The starting design is a 64-residue minibinder whose two helices, joined by a loop, lie across strands and neighboring loops of its target, a DUF859 domain-containing protein from Streptococcus pneumoniae.

Target sequence: MTKFINSSGSLHLNIYIEQVSQDIANNSSRVSWKATVDRDGAYRTYTYGNISNLSVWLNGSSVHSSHPNFDTSGQEFTLASGEVTIPHSGDGTKTFAVWASVGPKQRSTWKHYRVSKLYSFKHSSI

Starting binder: QSLYDMREELEEMMEDYREMEKMFEEMLESGDPLLSEDGAKDIMRQLNRMRKRLDAMEEALAQQ

The two are predicted to dock like this:
């Protein structure tokens, strides 16, 4: 499981990526993703319901767009999660871009996004 | 959401795209032994998909 973090002040956007299974016949993997937020220290709770904007892109394509409520009390709070099938490259390996952002729909300086690589090994040889 | 917020978000996404493009180019140039020719082609396809989507967003904002 790989965790990517981006911070703005005391607020963190966390993206978790895990290859949960392989499909050798189709040269693909089932990949789970989870987006969370947390804060340094304990602050007053703020809820950003219908004013938030969460976007997640994997492998160059959007896999999620929503307006979740979230809590800034300092405990890690799950914004959304899901699974997606990602095809491997021709050699059976895969490296793909992970990008995500979250923030209020209106102007905000704390929108976060992250671009990185996730290197997945090809199917196992069982 | 205001057009102003959407343009600001697009600019941030374009900056991230450029950083990712640079990271992949450096990976290709370094001769990473784990990166095959098929892997390199796949990375280029990912970059192309992201660029096309960002261009489409930019065009849509320009029409508003």
């Amino acid at each position: 499981m790989t965790k990517f973090i981006n911070s703005s002040g005391s607020l963190h956007l966390n993206i978790y990526i895990e290859q949960v299974s392989q499909d050798i016949a189709n040269n693909s993997s089932r990949v789970s993703w989870k987006a969370t937020v947390d804060r340094d220290g304990a602050y007053r709770t703020y809820t950003y319901g219908n004013i938030s904007n969460l976007s997640v892109w994997l492998n160059g394509s959007s896999v999620h767009s929503s307006h979740p409520n979230f809590d800034t009390s300092g405990q890690e709070f799950t914004l959304a999660s899901g699974e997606v099938t990602i095809p491997h490259s021709g050699d059976g390996t895969k490296t793909f871009a992970v990008w995500a952002s979250v923030g209020p729909k209106q102007r905000s300086t704390w929108k976060h996004y992250r671009v990185s690589k996730l290197y997945s090994f090809k199917h196992s040889s069982i | 959401q205001s057009l102003y917020d959407m343009r600001e978000e697009l600019e941030e996404m374009m900056e991230d795209y450029r950083e990712m493009e640079k990271m992949f180019e450096e990976m290709l140039e370094s001769g990473d032994p784990l990166l095959s020719e098929d892997g390199a082609k796949d990375i280029m396809r990912q970059l192309n998909r992201m660029r096309k989507r960002l261009d489409a967003m930019e065009e849509a904002l320009a029409q508003q």

Binding has not been measured, and every structure and outcome here is a computed prediction.

On the binder's first helix, M13, D16 and M20 cover the target's W57, W99 and A97, while E9 hydrogen-bonds to target N53. Binder S36, in the loop, bonds to target D91. On the second helix, D42 forms a salt bridge with target K94, and Q46 bonds to the backbone of a target strand. Each variant is compared with its parent, the best design so far.

What happens when the binder gains aromatic rings through L34→W in the loop and Q46→F in the second helix? The variant is inferior by the score. L34 has no steady contact, but Q46 rests against target N59 and F96 and hydrogen-bonds to the backbone of T95 and A97. Phenylalanine cannot make those bonds, which may be why the variant has no reliable placement, though the tryptophan could also be responsible.

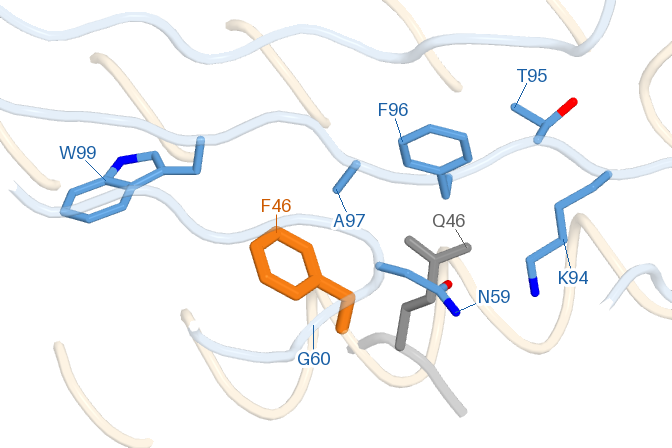
Q46→F near target N59, T95, F96 and A97, with the old side chain gray, the new one orange and target residues blue. These views use one predicted model apiece and draw its polar contacts as dashes; the text counts only contacts that most of the models share.

How does the second helix respond to R49→Q and R53→I? The score is essentially unchanged, and the parent stays. Binder R49 bonds to the backbone of target N59, whereas glutamine only grazes N59 and G60. Isoleucine keeps R53's contact with target W57 but loses S61. Neither positive charge appears essential.

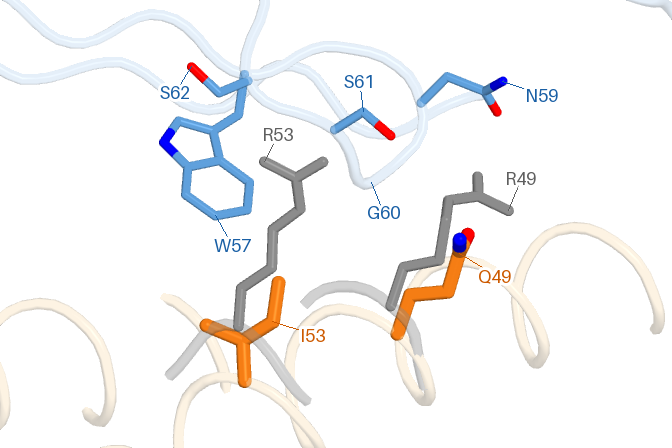
R49→Q and R53→I beside target W57, N59, G60 and S61.

What about Y4→W in the first helix, together with S36→Y in the loop? The pair is predicted to destabilize the complex. Binder Y4 has no regular partner, while the small hydroxyl of S36 bonds to target D91. Tyrosine may be too long to preserve that bond, but the variant's position is uncertain and the mutations cannot be judged separately.

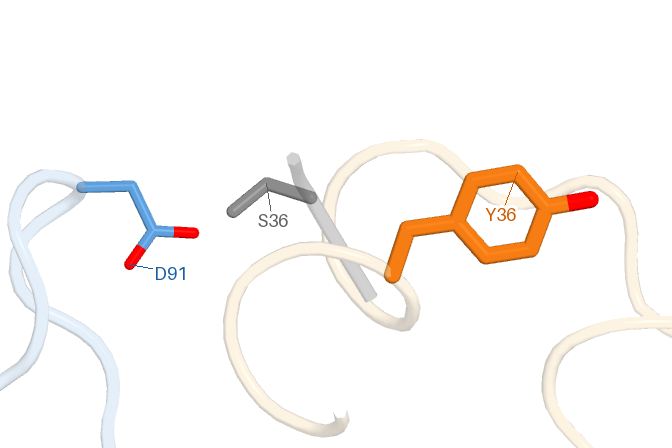
S36→Y near target D91, with the variant laid onto the parent's pose.

Does reversing a charge on the first helix, E9→R, make a difference? This variant is far superior by the score and becomes the parent. Glutamate bonds to target N53, whereas arginine lies against target H112 and hydrogen-bonds to it. Binder E15 also gains a salt bridge with target R114. Arginine's reach and hydrogen-bond donors plausibly help this acidic helix settle against the loop carrying H112.

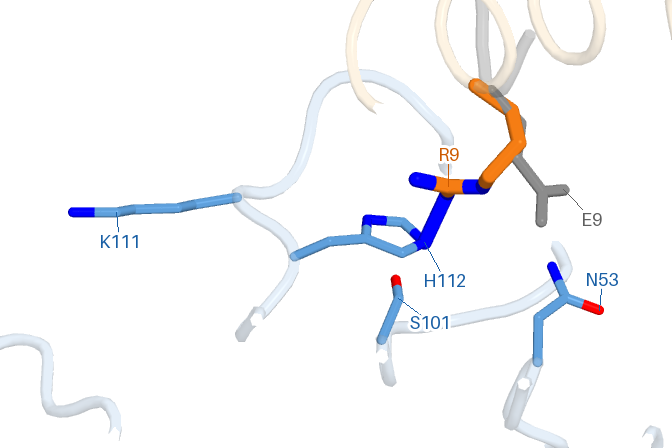
E9→R among target N53, S101, K111 and H112.

How do D5→E in the first helix and R53→P in the second fare? They are predicted to stabilize the complex, and both are carried forward. D5 only brushes target Q106, while the longer glutamate rests on S108. Proline, though it usually strains a helix, keeps arginine's contact with target W57. Binder E12 gains a bond to the backbone of target H112, and binder M23 meets target L118. The benefit may come from a small resettling, with neither mutation's share known.

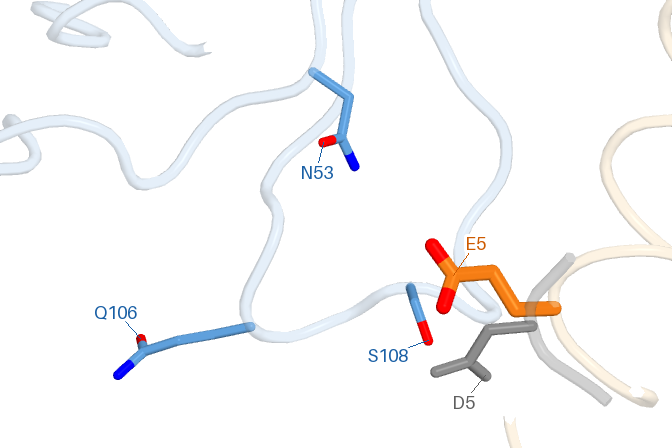
D5→E with target N53, Q106 and S108.

What follows from D38→Q, near the start of the second helix? The result is far inferior by the score. Aspartate sits against target G90, and with glutamine the binder cannot be placed with confidence. That modest contact does not explain so large an effect. Aspartate often stabilizes the beginning of a helix, so its role may be partly structural.

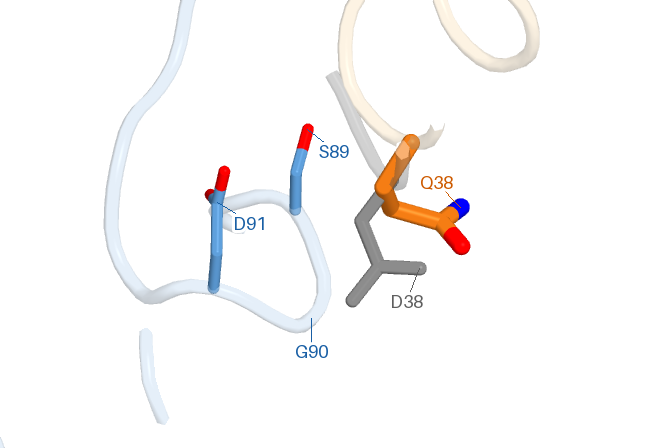
D38→Q beside target S89, G90 and D91.

And if the first helix takes R9→D? The prediction is a less stable complex. In the parent, R9 bonds to the backbone of target S108 and W110 and leans on H112. Aspartate scarcely reaches H112, and binder E5 loses target S108. A short acid cannot donate hydrogen bonds to backbone carbonyls, a likely reason for the decline.

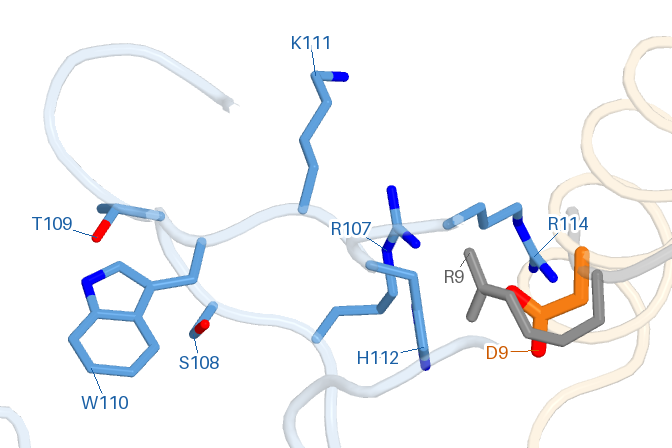
R9→D near target S108, W110 and H112.

What does a ring on each helix do, with D16→Y and I43→F? It is predicted to destabilize the complex greatly. Binder D16 hydrogen-bonds to target W99, forms a salt bridge with R114 and touches S116; tyrosine retains only packing against W99. Phenylalanine trades I43's contact with target T95 for A97 and L118. The binder shifts, bringing its R9, M13 and M20 to target S55, W57 and A97, but taking its R9 and E12 off target H112. Added bulk at either site may displace the polar network.

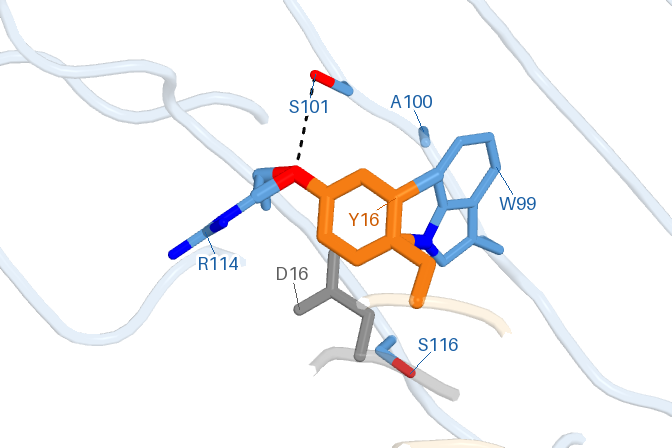
D16→Y facing target W99, R114 and S116.

Where do R9→E and E19→N, both on the first helix, leave the design? It is inferior to the parent by the score. Glutamate keeps none of R9's contacts with the target loop, and asparagine hardly reaches target S116, to which E19 hydrogen-bonds. Binder L34 gains target S120, while binder D38 loses target G90. The result echoes R9→D, although the shorter residue at 19 may contribute.

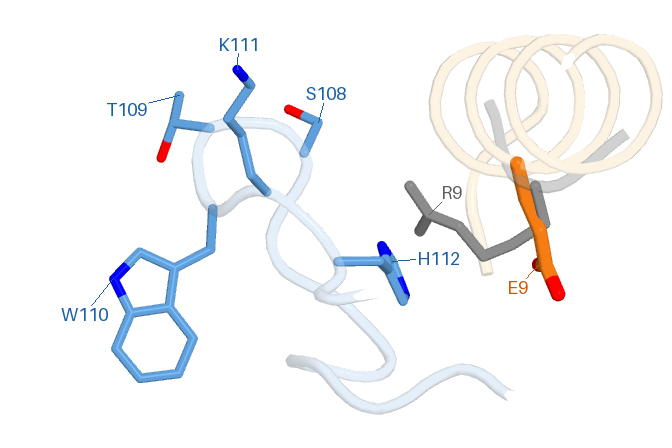
R9→E alongside target S108, W110 and H112.

Suppose each helix exchanges an acid for a neutral polar residue, D16→S and D42→N: what then? A large destabilization is predicted, and no dependable pose emerges. Serine cannot reproduce D16's salt bridge with target R114, nor asparagine that of D42 with target K94. Lost charge pairing is a reasonable explanation, though its division between the sites is unknown.

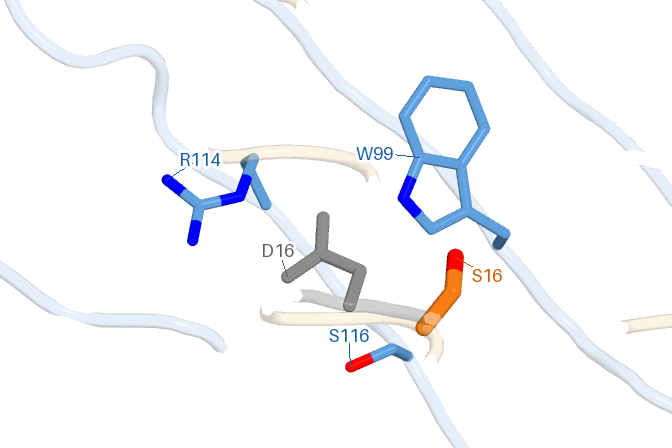
D16→S near target W99, R114 and S116, with the variant laid onto the parent's pose.

What does D42→Y do on its own in the second helix? By the score, it is far inferior. Aspartate fits against target S89 while pairing with K94, and the tyrosine variant finds no convincing placement. This single mutation shows that position 42 matters to the prediction, probably through its charge, its small size or both.

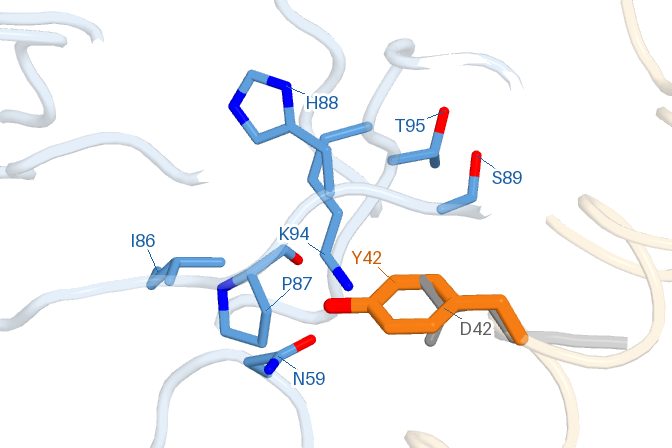
D42→Y near target S89 and K94, with the variant laid onto the parent's pose.

How does the binder take M23→Q in the first helix with I43→V in the second? The variant is superior by the score and becomes the parent. Glutamine preserves methionine's packing against target K117 and L118 and adds hydrogen bonds to the backbone of S116 and L118. Valine keeps I43's contact with target T95 and also meets L118. Binder M27, L34 and L35 gain target L118, S120 and T95, respectively, while binder D38 leaves target G90. An amide suits exposed strand backbone, and valine may allow a closer approach, but neither is tested alone.

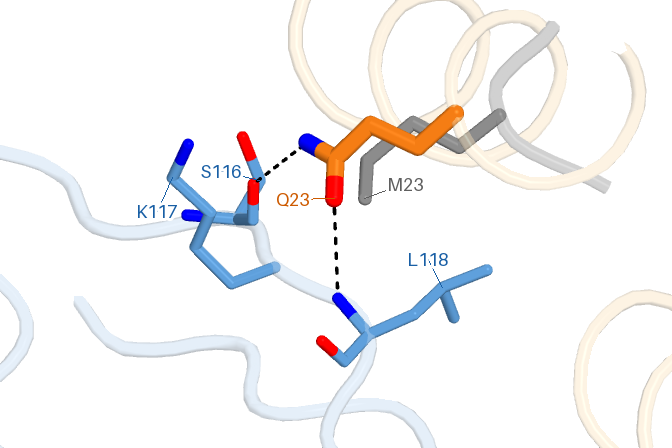
M23→Q against target S116, K117 and L118.

What comes of E15→Q in the first helix and M44→R in the second? Predicted stability is about the same, and neither is kept. Glutamine replaces E15's salt bridge to target R114 with a hydrogen bond, which may be an adequate substitute. Position 44 makes no lasting contact with either side chain, and binder Q46 picks up target G60.

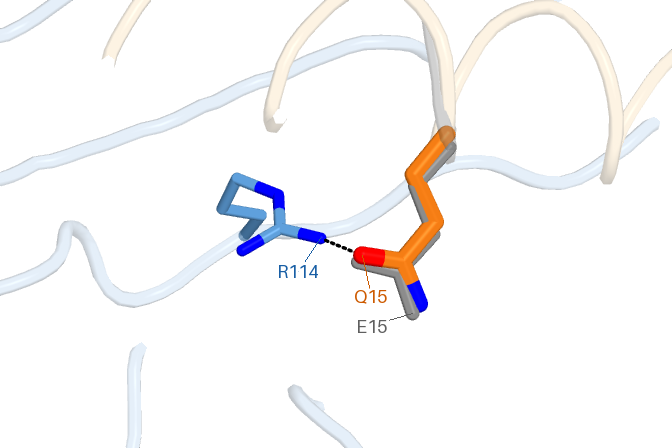
E15→Q beside target R114.

Does a charge in the loop, L35→K, change matters? The variant is level with the parent by the score and is not adopted. Lysine gives up leucine's contact with target T95. Nearby, binder P33 replaces L34 against target S120, binder S36 loses its bond to target T93 but rests on D91, and binder D38 regains target G90. These exchanges may cancel out.

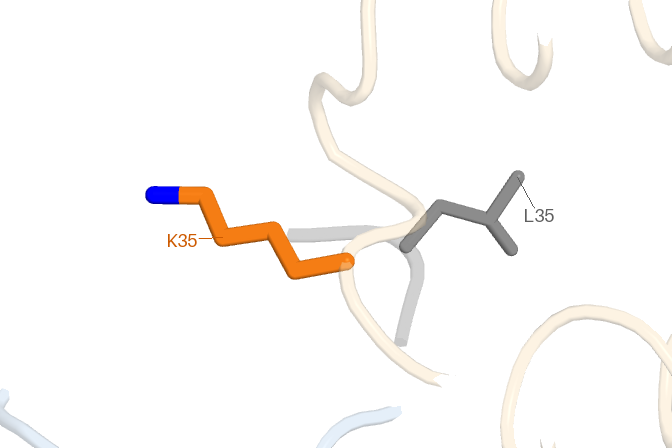
L35→K, with the parent laid onto the variant's pose and no target residue close enough to draw.

What is the effect of S2→D at the start of the first helix? It leaves predicted stability much as it is, so the parent stands. Neither serine nor aspartate holds a steady contact with the target, which fits a position outside the interface.

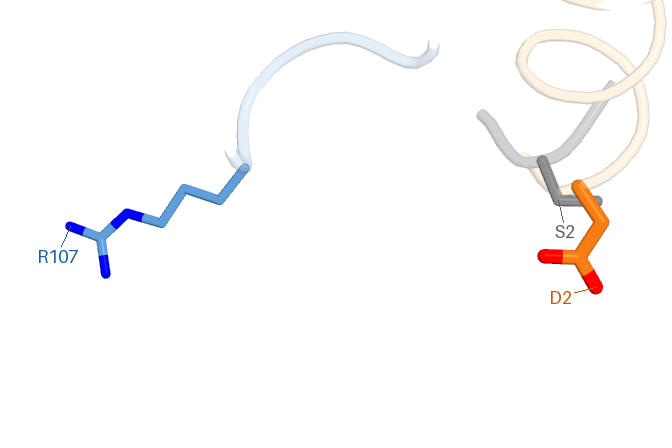
S2→D with target R107.

How does R9→E in the first helix behave alongside D38→E in the second? The combination is predicted to destabilize the complex. In this parent, R9 bonds to target S101 and lies against H112. Glutamate loses both, and binder E12 loses its bond to the H112 backbone. At 38, the longer acid still touches target D91 but moves its backbone bond from D91 to G90. Earlier results with acids at 9 make that mutation the likelier cause, without clearing D38→E.

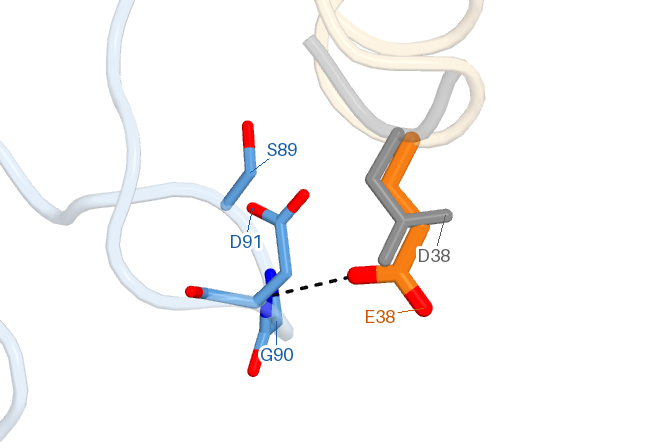
D38→E next to target S89, G90 and D91.

The best design overall carries D5→E, E9→R, M23→Q, I43→V and R53→P. It is far superior to the start by the score, and its interface is predicted with confidence.

Final binder: QSLYEMRERLEEMMEDYREMEKQFEEMLESGDPLLSEDGAKDVMRQLNRMRKPLDAMEEALAQQ

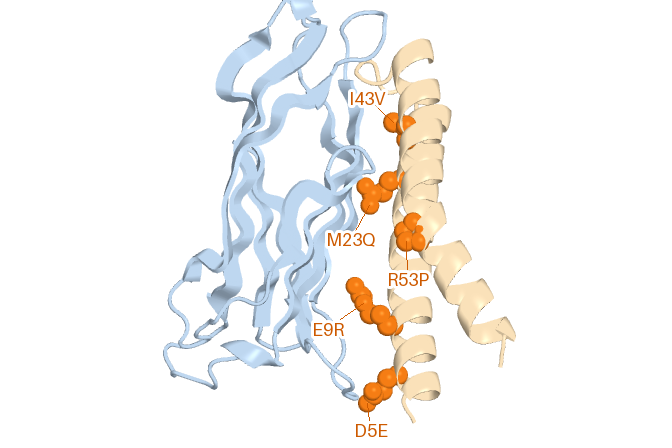
The final complex, with the target pale blue, the binder pale orange and side chains that differ from the start as orange spheres.

The predictions favor a binder that surrounds modest hydrophobic packing with well-placed polar groups. Binder M13, M20 and M50 cover target W99, while binder M27 and V43 meet target T95 and L118. The clearest gain is arginine at binder position 9, against target H112. Acids at binder 12, 15 and 16 pair with target R114, although 15 tolerates glutamine. Glutamines at binder 23 and 46 bond to strand backbone, with support only from paired mutations. Aspartate is favored at binder 42, opposite target K94, and at 38, despite the like charge of nearby target D91.

The predictions argue against an acid at 9, glutamine at 38 and tyrosine at 42. Variants with aromatic rings in place of binder D16, S36 or Q46 also fare poorly, though each carries another mutation. Binder positions 2, 35, 44, 49 and 53 appear to leave more freedom.